# Mutations in a nanobody directed at an excisionase family protein

The nanobody covers a surface of helices, strands and loops on an excisionase family DNA binding protein from Actinomycetes. The site is rich in arginine and includes an exposed phenylalanine.

Target: MSGGMHEKRLYRIEEAAQLLGMGRTKTFAELKEGRLRSVRIGRVRLIPAEYIDEFVELLKREADSDGG

Starting nanobody: EVQLVESGGGLVQAGDSLRLSCTASGRIGFDKAVAWFRQAPGKEREFVSVIDLFDDDTDYADSVRGRFSISADSAKNTVYLQMNSLKPEDTAVYYCAVMNIEDTDDAVSPSTYEHWGQGTQVTVSS

Here is the predicted structure of the unmutated complex.
Amino acid sequence: MSGGMHEKRLYRIEEAAQLLGMGRTKTFAELKEGRLRSVRIGRVRLIPAEYIDEFVELLKREADSDGG
Amino acid sequence: EVQLVESGGGLVQAGDSLRLSCTASGRIGFDKAVAWFRQAPGKEREFVSVIDLFDDDTDYADSVRGRFSISADSAKNTVYLQMNSLKPEDTAVYYCAVMNIEDTDDAVSPSTYEHWGQGTQVTVSS
């Protein structure tokens, strides 16, 4: 087993949804709102690993603001 | 399950316009793309146009570019195909179909579409 991680750099929407533990409807809602960002190659929509991380950080900031 | 029903077909003269409608039985999500295909007698079903419902991006087969226009009215669960400057070679049964937007790099292939309408006949006489 690898000692480090070989991270995929670009994810299909369904892959990102699985990684985030989110259903399809929620994932597309977050994309539409611009909270989960994406890029396009031709007509294909992909999600860079960095944008997944940014989305998680956004959720953490919101949770910190809601409860103290 | 989404069911699609096409309407607006008919018999027209060359040079005329027609507008086709594709109405869904339920909400078509913005995670979908909707396309029009057509099939003339003795020919394979061919791609006409597609609209990505996420950002309303559109594309067209070369044979119809500049004459046909695809649009969506999400409030009515309806996608339209405006067909101008019709020619006899546009004679066909027109079908609408829906797919997931992540598959739109292969929008010309009928196999990528998960649901199809029953079709509406367009006949253009010379």

Numbering is sequential along each chain rather than by an antibody scheme. All structures and effects come from prediction, not measurement, and real binding may differ. Each mutant is built on and compared with the reference, the best design up to that point.

## V108E

V108, in the binder's CDR3, has no stable contact with the target. With glutamate here the modelled interface improves, and the mutant becomes the reference. E108 only grazes target R43, while binder E102 gains packing against target I13. Added negative charge probably suits this basic neighborhood.

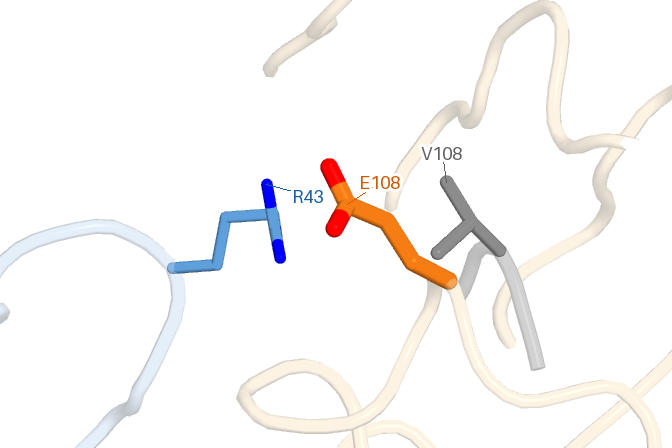
V108E beside target R43, with the old side chain gray, the new one orange and target residues blue. Dashes in these pictures mark polar contacts in a single prediction; the text follows the consensus of the predictions, so the two can differ.

## D31S

D31 in CDR1 lies against target R24 and F28, forming a salt bridge with the arginine. Serine is predicted to be neutral and is not adopted. S31 hydrogen-bonds to R24 and still meets F28, which may compensate for the lost charge.

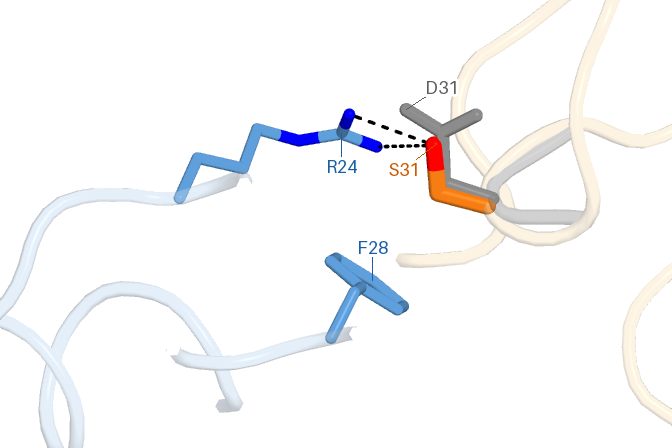
D31S with target R24 and F28.

## D52F

In the reference, D52 of CDR2 only brushes target R40. Phenylalanine is predicted to weaken binding, so aspartate stays. F52 rests on target R45, but binder F54 loses its hold on target K32, and binder D55 its salt bridge to R40. Although new salt bridges form nearby, the ring seems to disturb the loop's fit.

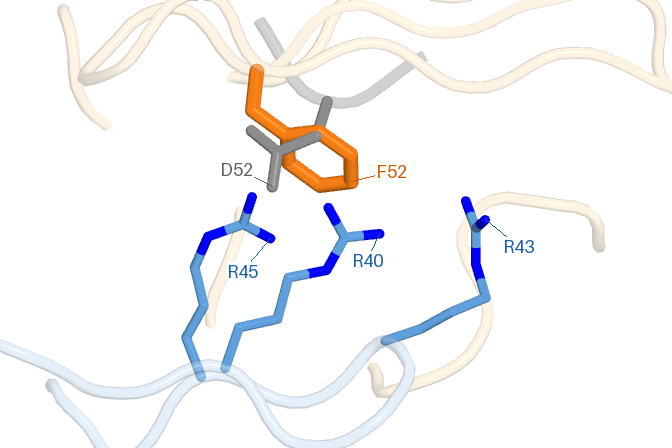
D52F with target R40, R43 and R45.

## T104P

T104 in CDR3 packs against target R43 and hydrogen-bonds with it, including through the backbone. The modelled interface deteriorates sharply, and proline is rejected. No reliable pose emerges. Proline lacks an amide hydrogen and restricts the backbone, either of which could upset the pairing with R43.

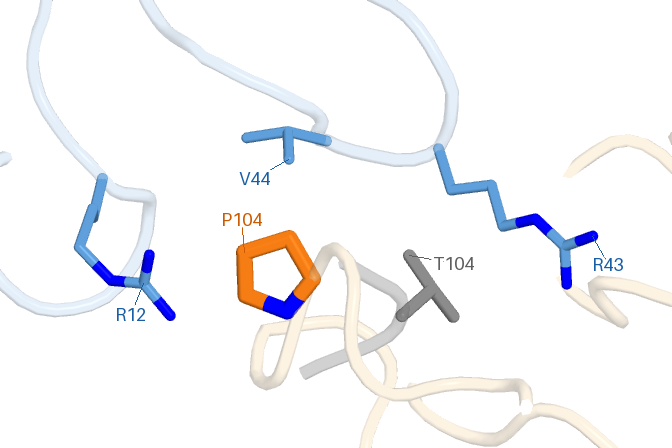
T104P with target R12, R43 and V44.

## I101L

I101 in CDR3 sits against target F28. Leucine is predicted to be beneficial and is carried forward. It also meets F28, while binder D103 loses a salt bridge to target R12. The contacts do not explain the gain, though leucine's shape may fit the ring better.

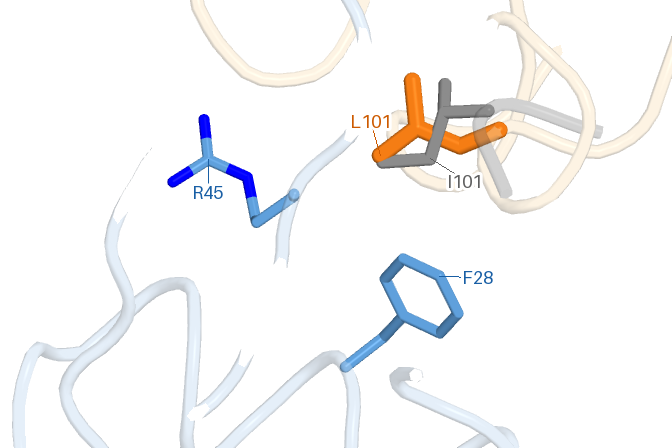
I101L with target F28 and R45.

## L101F

Phenylalanine replaces the leucine resting on target F28. This mutation is predicted to be deleterious, and L101 remains. F101 reaches target I13 and R45 as well as F28, but binder E102 loses its packing on F28, and binder D52 and D57 lose contacts with target R40. The larger ring may displace its neighbors.

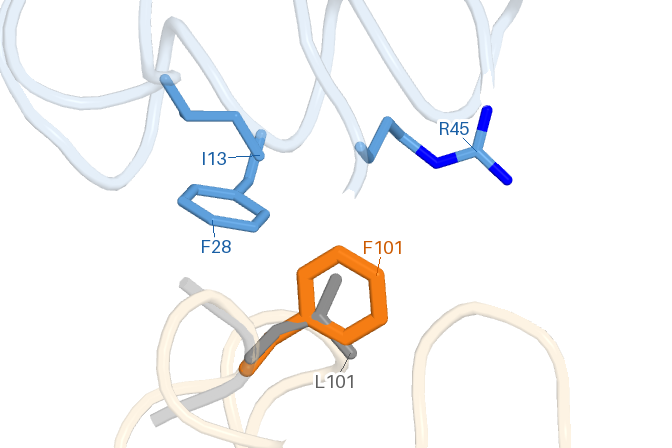
L101F with target I13, F28 and R45.

## F30A

F30 in CDR1 lies across target F28 and K32. Alanine is predicted to weaken binding greatly and is discarded. A30 hardly reaches F28, and binder E102 also slips off that ring. The aromatic side chain likely anchors CDR1 on this helix.

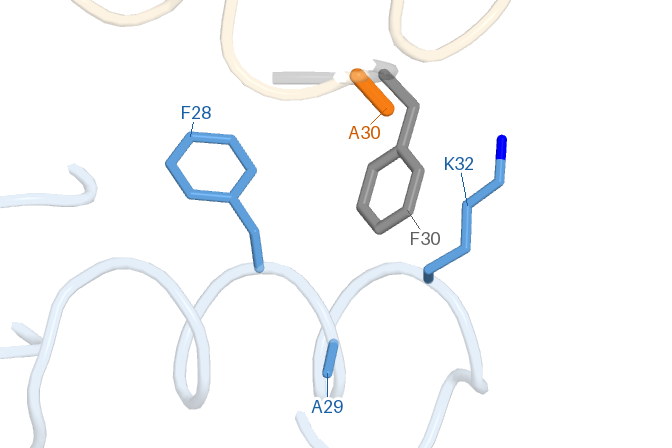
F30A with target F28, A29 and K32.

## A107P

A107 in CDR3 makes only glancing contact with target R43. With proline, the modelled interface deteriorates severely, so alanine is kept. The mutant cannot be placed with confidence. Because the original contact is so slight, a distorted loop is the more plausible cause.

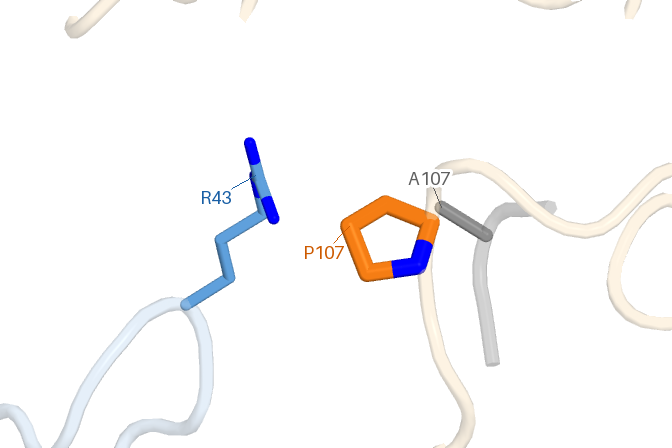
A107P beside target R43.

## E102D

E102 in CDR3 has a salt bridge to target R24, a backbone hydrogen bond to target R12, and packing against target F28 and the like-charged E14. Aspartate is predicted to be deleterious and is not retained. D102 preserves the polar bonds but loses the packing, suggesting that length matters alongside charge.

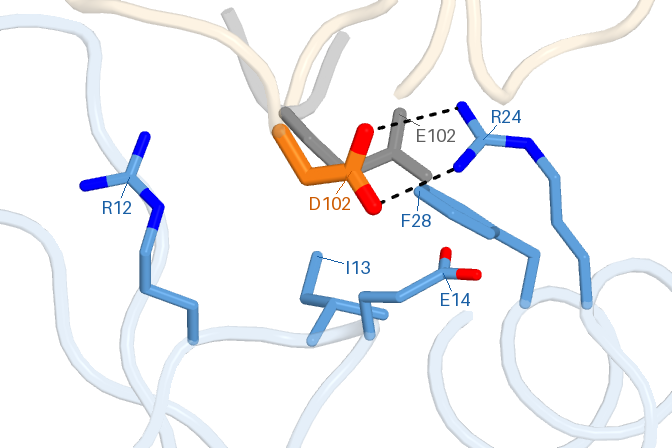
E102D with target R12, I13, E14, R24 and F28.

## D57I

D57 in CDR2 both packs against target R40 and forms a salt bridge with it. The modelled interface is about as good with isoleucine, and the reference is unchanged. I57 keeps the packing, so this salt bridge appears dispensable, perhaps because binder D55 can also pair with R40.

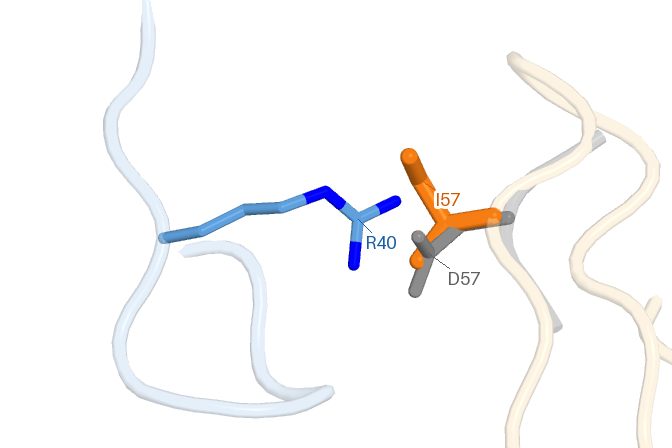
D57I beside target R40.

## T104I and D105E

In CDR3, T104 and D105 both hydrogen-bond to target R43, and D105 also contacts target V44. Together the mutations are predicted to strengthen binding, and both enter the reference. Backbone hydrogen bonds to R43 persist, I104 packs along that arginine, and E105 still meets V44. Nonpolar contact with the arginine's stem may help, but neither mutation can be credited separately.

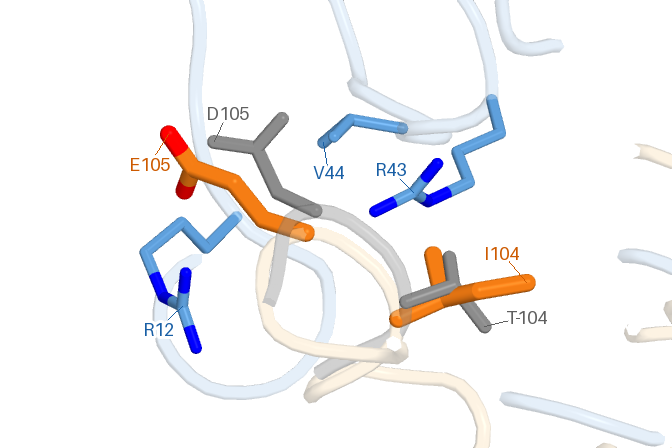
T104I and D105E with target R12, R43 and V44.

## D31N and D106T

Binder D31 packs against target R24 and F28 and pairs with the arginine's charge, while D106 in CDR3 just skims target R43. The modelled interface deteriorates, and both aspartates stay. N31 keeps the packing and a backbone hydrogen bond but loses the salt bridge; T106 remains peripheral. Reduced negative charge may be responsible, although the neutral D31S result cautions against blaming that bridge alone.

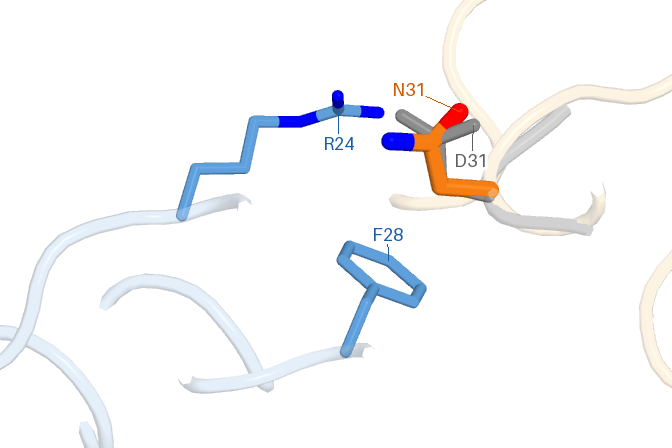
D31N with target R24 and F28.

## F54V and E102D

F54 in CDR2 covers target L31, K32 and R45, and binder E102 spans target R12, E14, R24 and F28. The combination is predicted to be strongly deleterious and is dropped. V54 gains contact with F28 but no longer packs against K32, while D102 loses its packing and its bond to R12. Binder F30 also leaves F28. The setback exceeds that of E102D in an earlier reference, hinting that the F54 ring matters too.

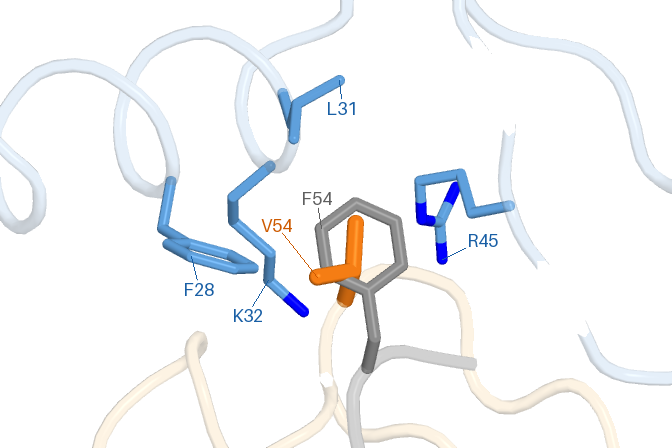
F54V with target F28, L31, K32 and R45.

## D31T and E102S

Binder D31 and E102 each form a salt bridge with target R24 and touch target F28. These mutations are predicted to weaken binding substantially, and neither is kept. T31 hydrogen-bonds to R24, but S102 scarcely reaches the target, and binder N100 loses its hydrogen bond to R24. Leaving this arginine without either acidic partner probably accounts for much of the loss.

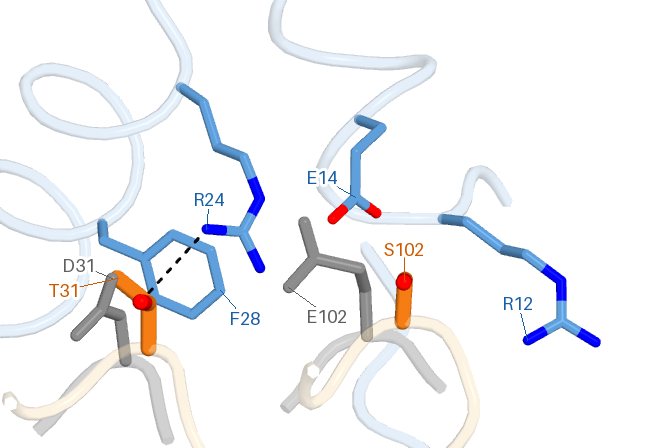
D31T and E102S with target R12, E14, R24 and F28.

## L101R and E105P

Binder L101 rests on target F28, while E105 contacts target V44 and makes a backbone hydrogen bond to target R43. The modelled interface deteriorates drastically, leaving the reference in place. No dependable pose is found. Arginine brings positive charge to a basic surface and proline constrains the backbone, so either could be at fault.

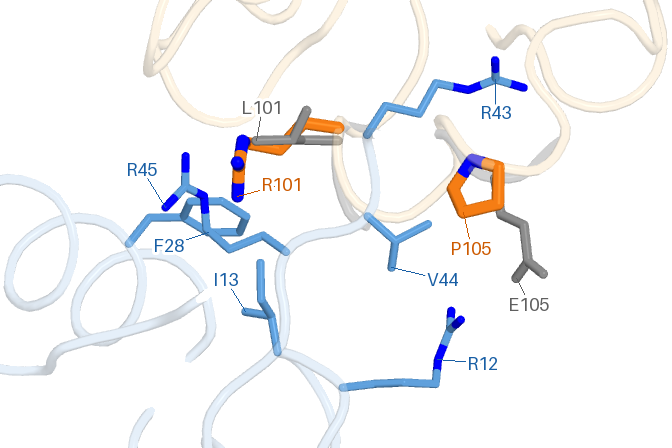
L101R and E105P, laid onto the earlier design's pose, with target R12, I13, F28, R43, V44 and R45.

## D31R

Arginine replaces binder D31, which touches target F28 and forms a salt bridge with target R24. The mutation is predicted to be highly deleterious and is rejected. R31 retains the packing and backbone hydrogen bond but sets its positive charge beside R24. Since uncharged serine is tolerated here, repulsion is the likely cause.

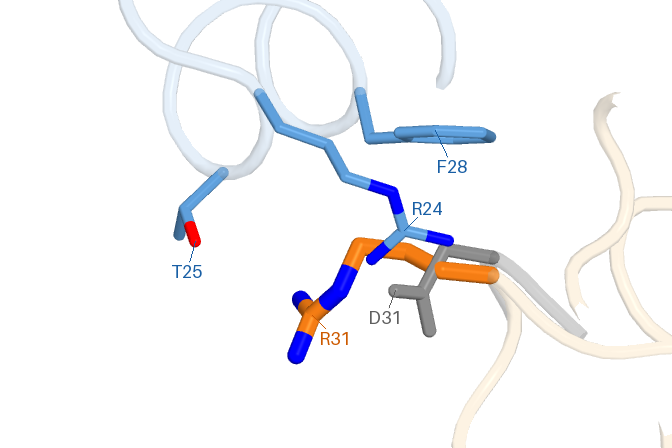
D31R with target R24, T25 and F28.

## The resulting design

The best design carries I101L, T104I, D105E and V108E, all in CDR3. Its modelled interface is far better than that of the starting nanobody, though predicted with only moderate confidence. In this complex, binder E108 forms a salt bridge with target R43.

Final nanobody: EVQLVESGGGLVQAGDSLRLSCTASGRIGFDKAVAWFRQAPGKEREFVSVIDLFDDDTDYADSVRGRFSISADSAKNTVYLQMNSLKPEDTAVYYCAVMNLEDIEDAESPSTYEHWGQGTQVTVSS

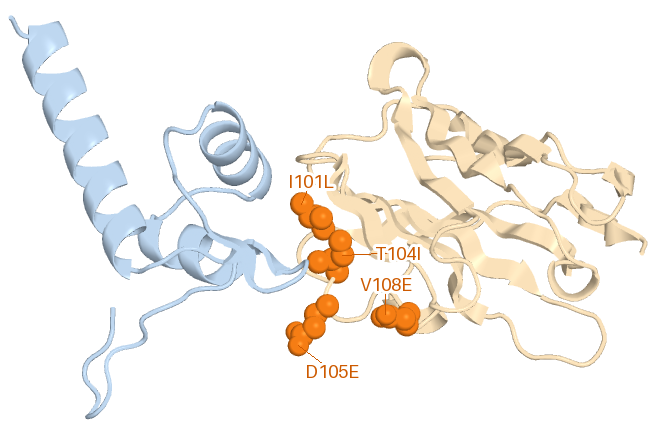
The whole final complex, with the target pale blue, the binder pale orange and side chains that differ from the start as orange spheres.

## What the target asks of a binder

The predictions favor nonpolar packing around target F28, L31 and K32, surrounded by acidic partners for the arginines. On the binder, this means an aromatic ring at position 30, probably another at 54, and leucine rather than isoleucine or phenylalanine at 101.

At target R24, glutamate is preferred at binder position 102, where it supplies both charge and reach, while position 31 accepts aspartate or serine. Along target R43 and V44, the models favor preserved backbone hydrogen bonds, the combination of I104 and E105, and glutamate at 108. Binder D55 and D59 pair with target R40, R45 and R43 but are untested, and position 57 tolerates isoleucine.

The predictions argue against positive charge facing target R24, removing both of its acidic partners, phenylalanine at binder position 52, and proline at 104 or 107. Every proline-containing mutant loses a reliable pose, suggesting that the backbone shape of CDR3 matters as well as its side chains.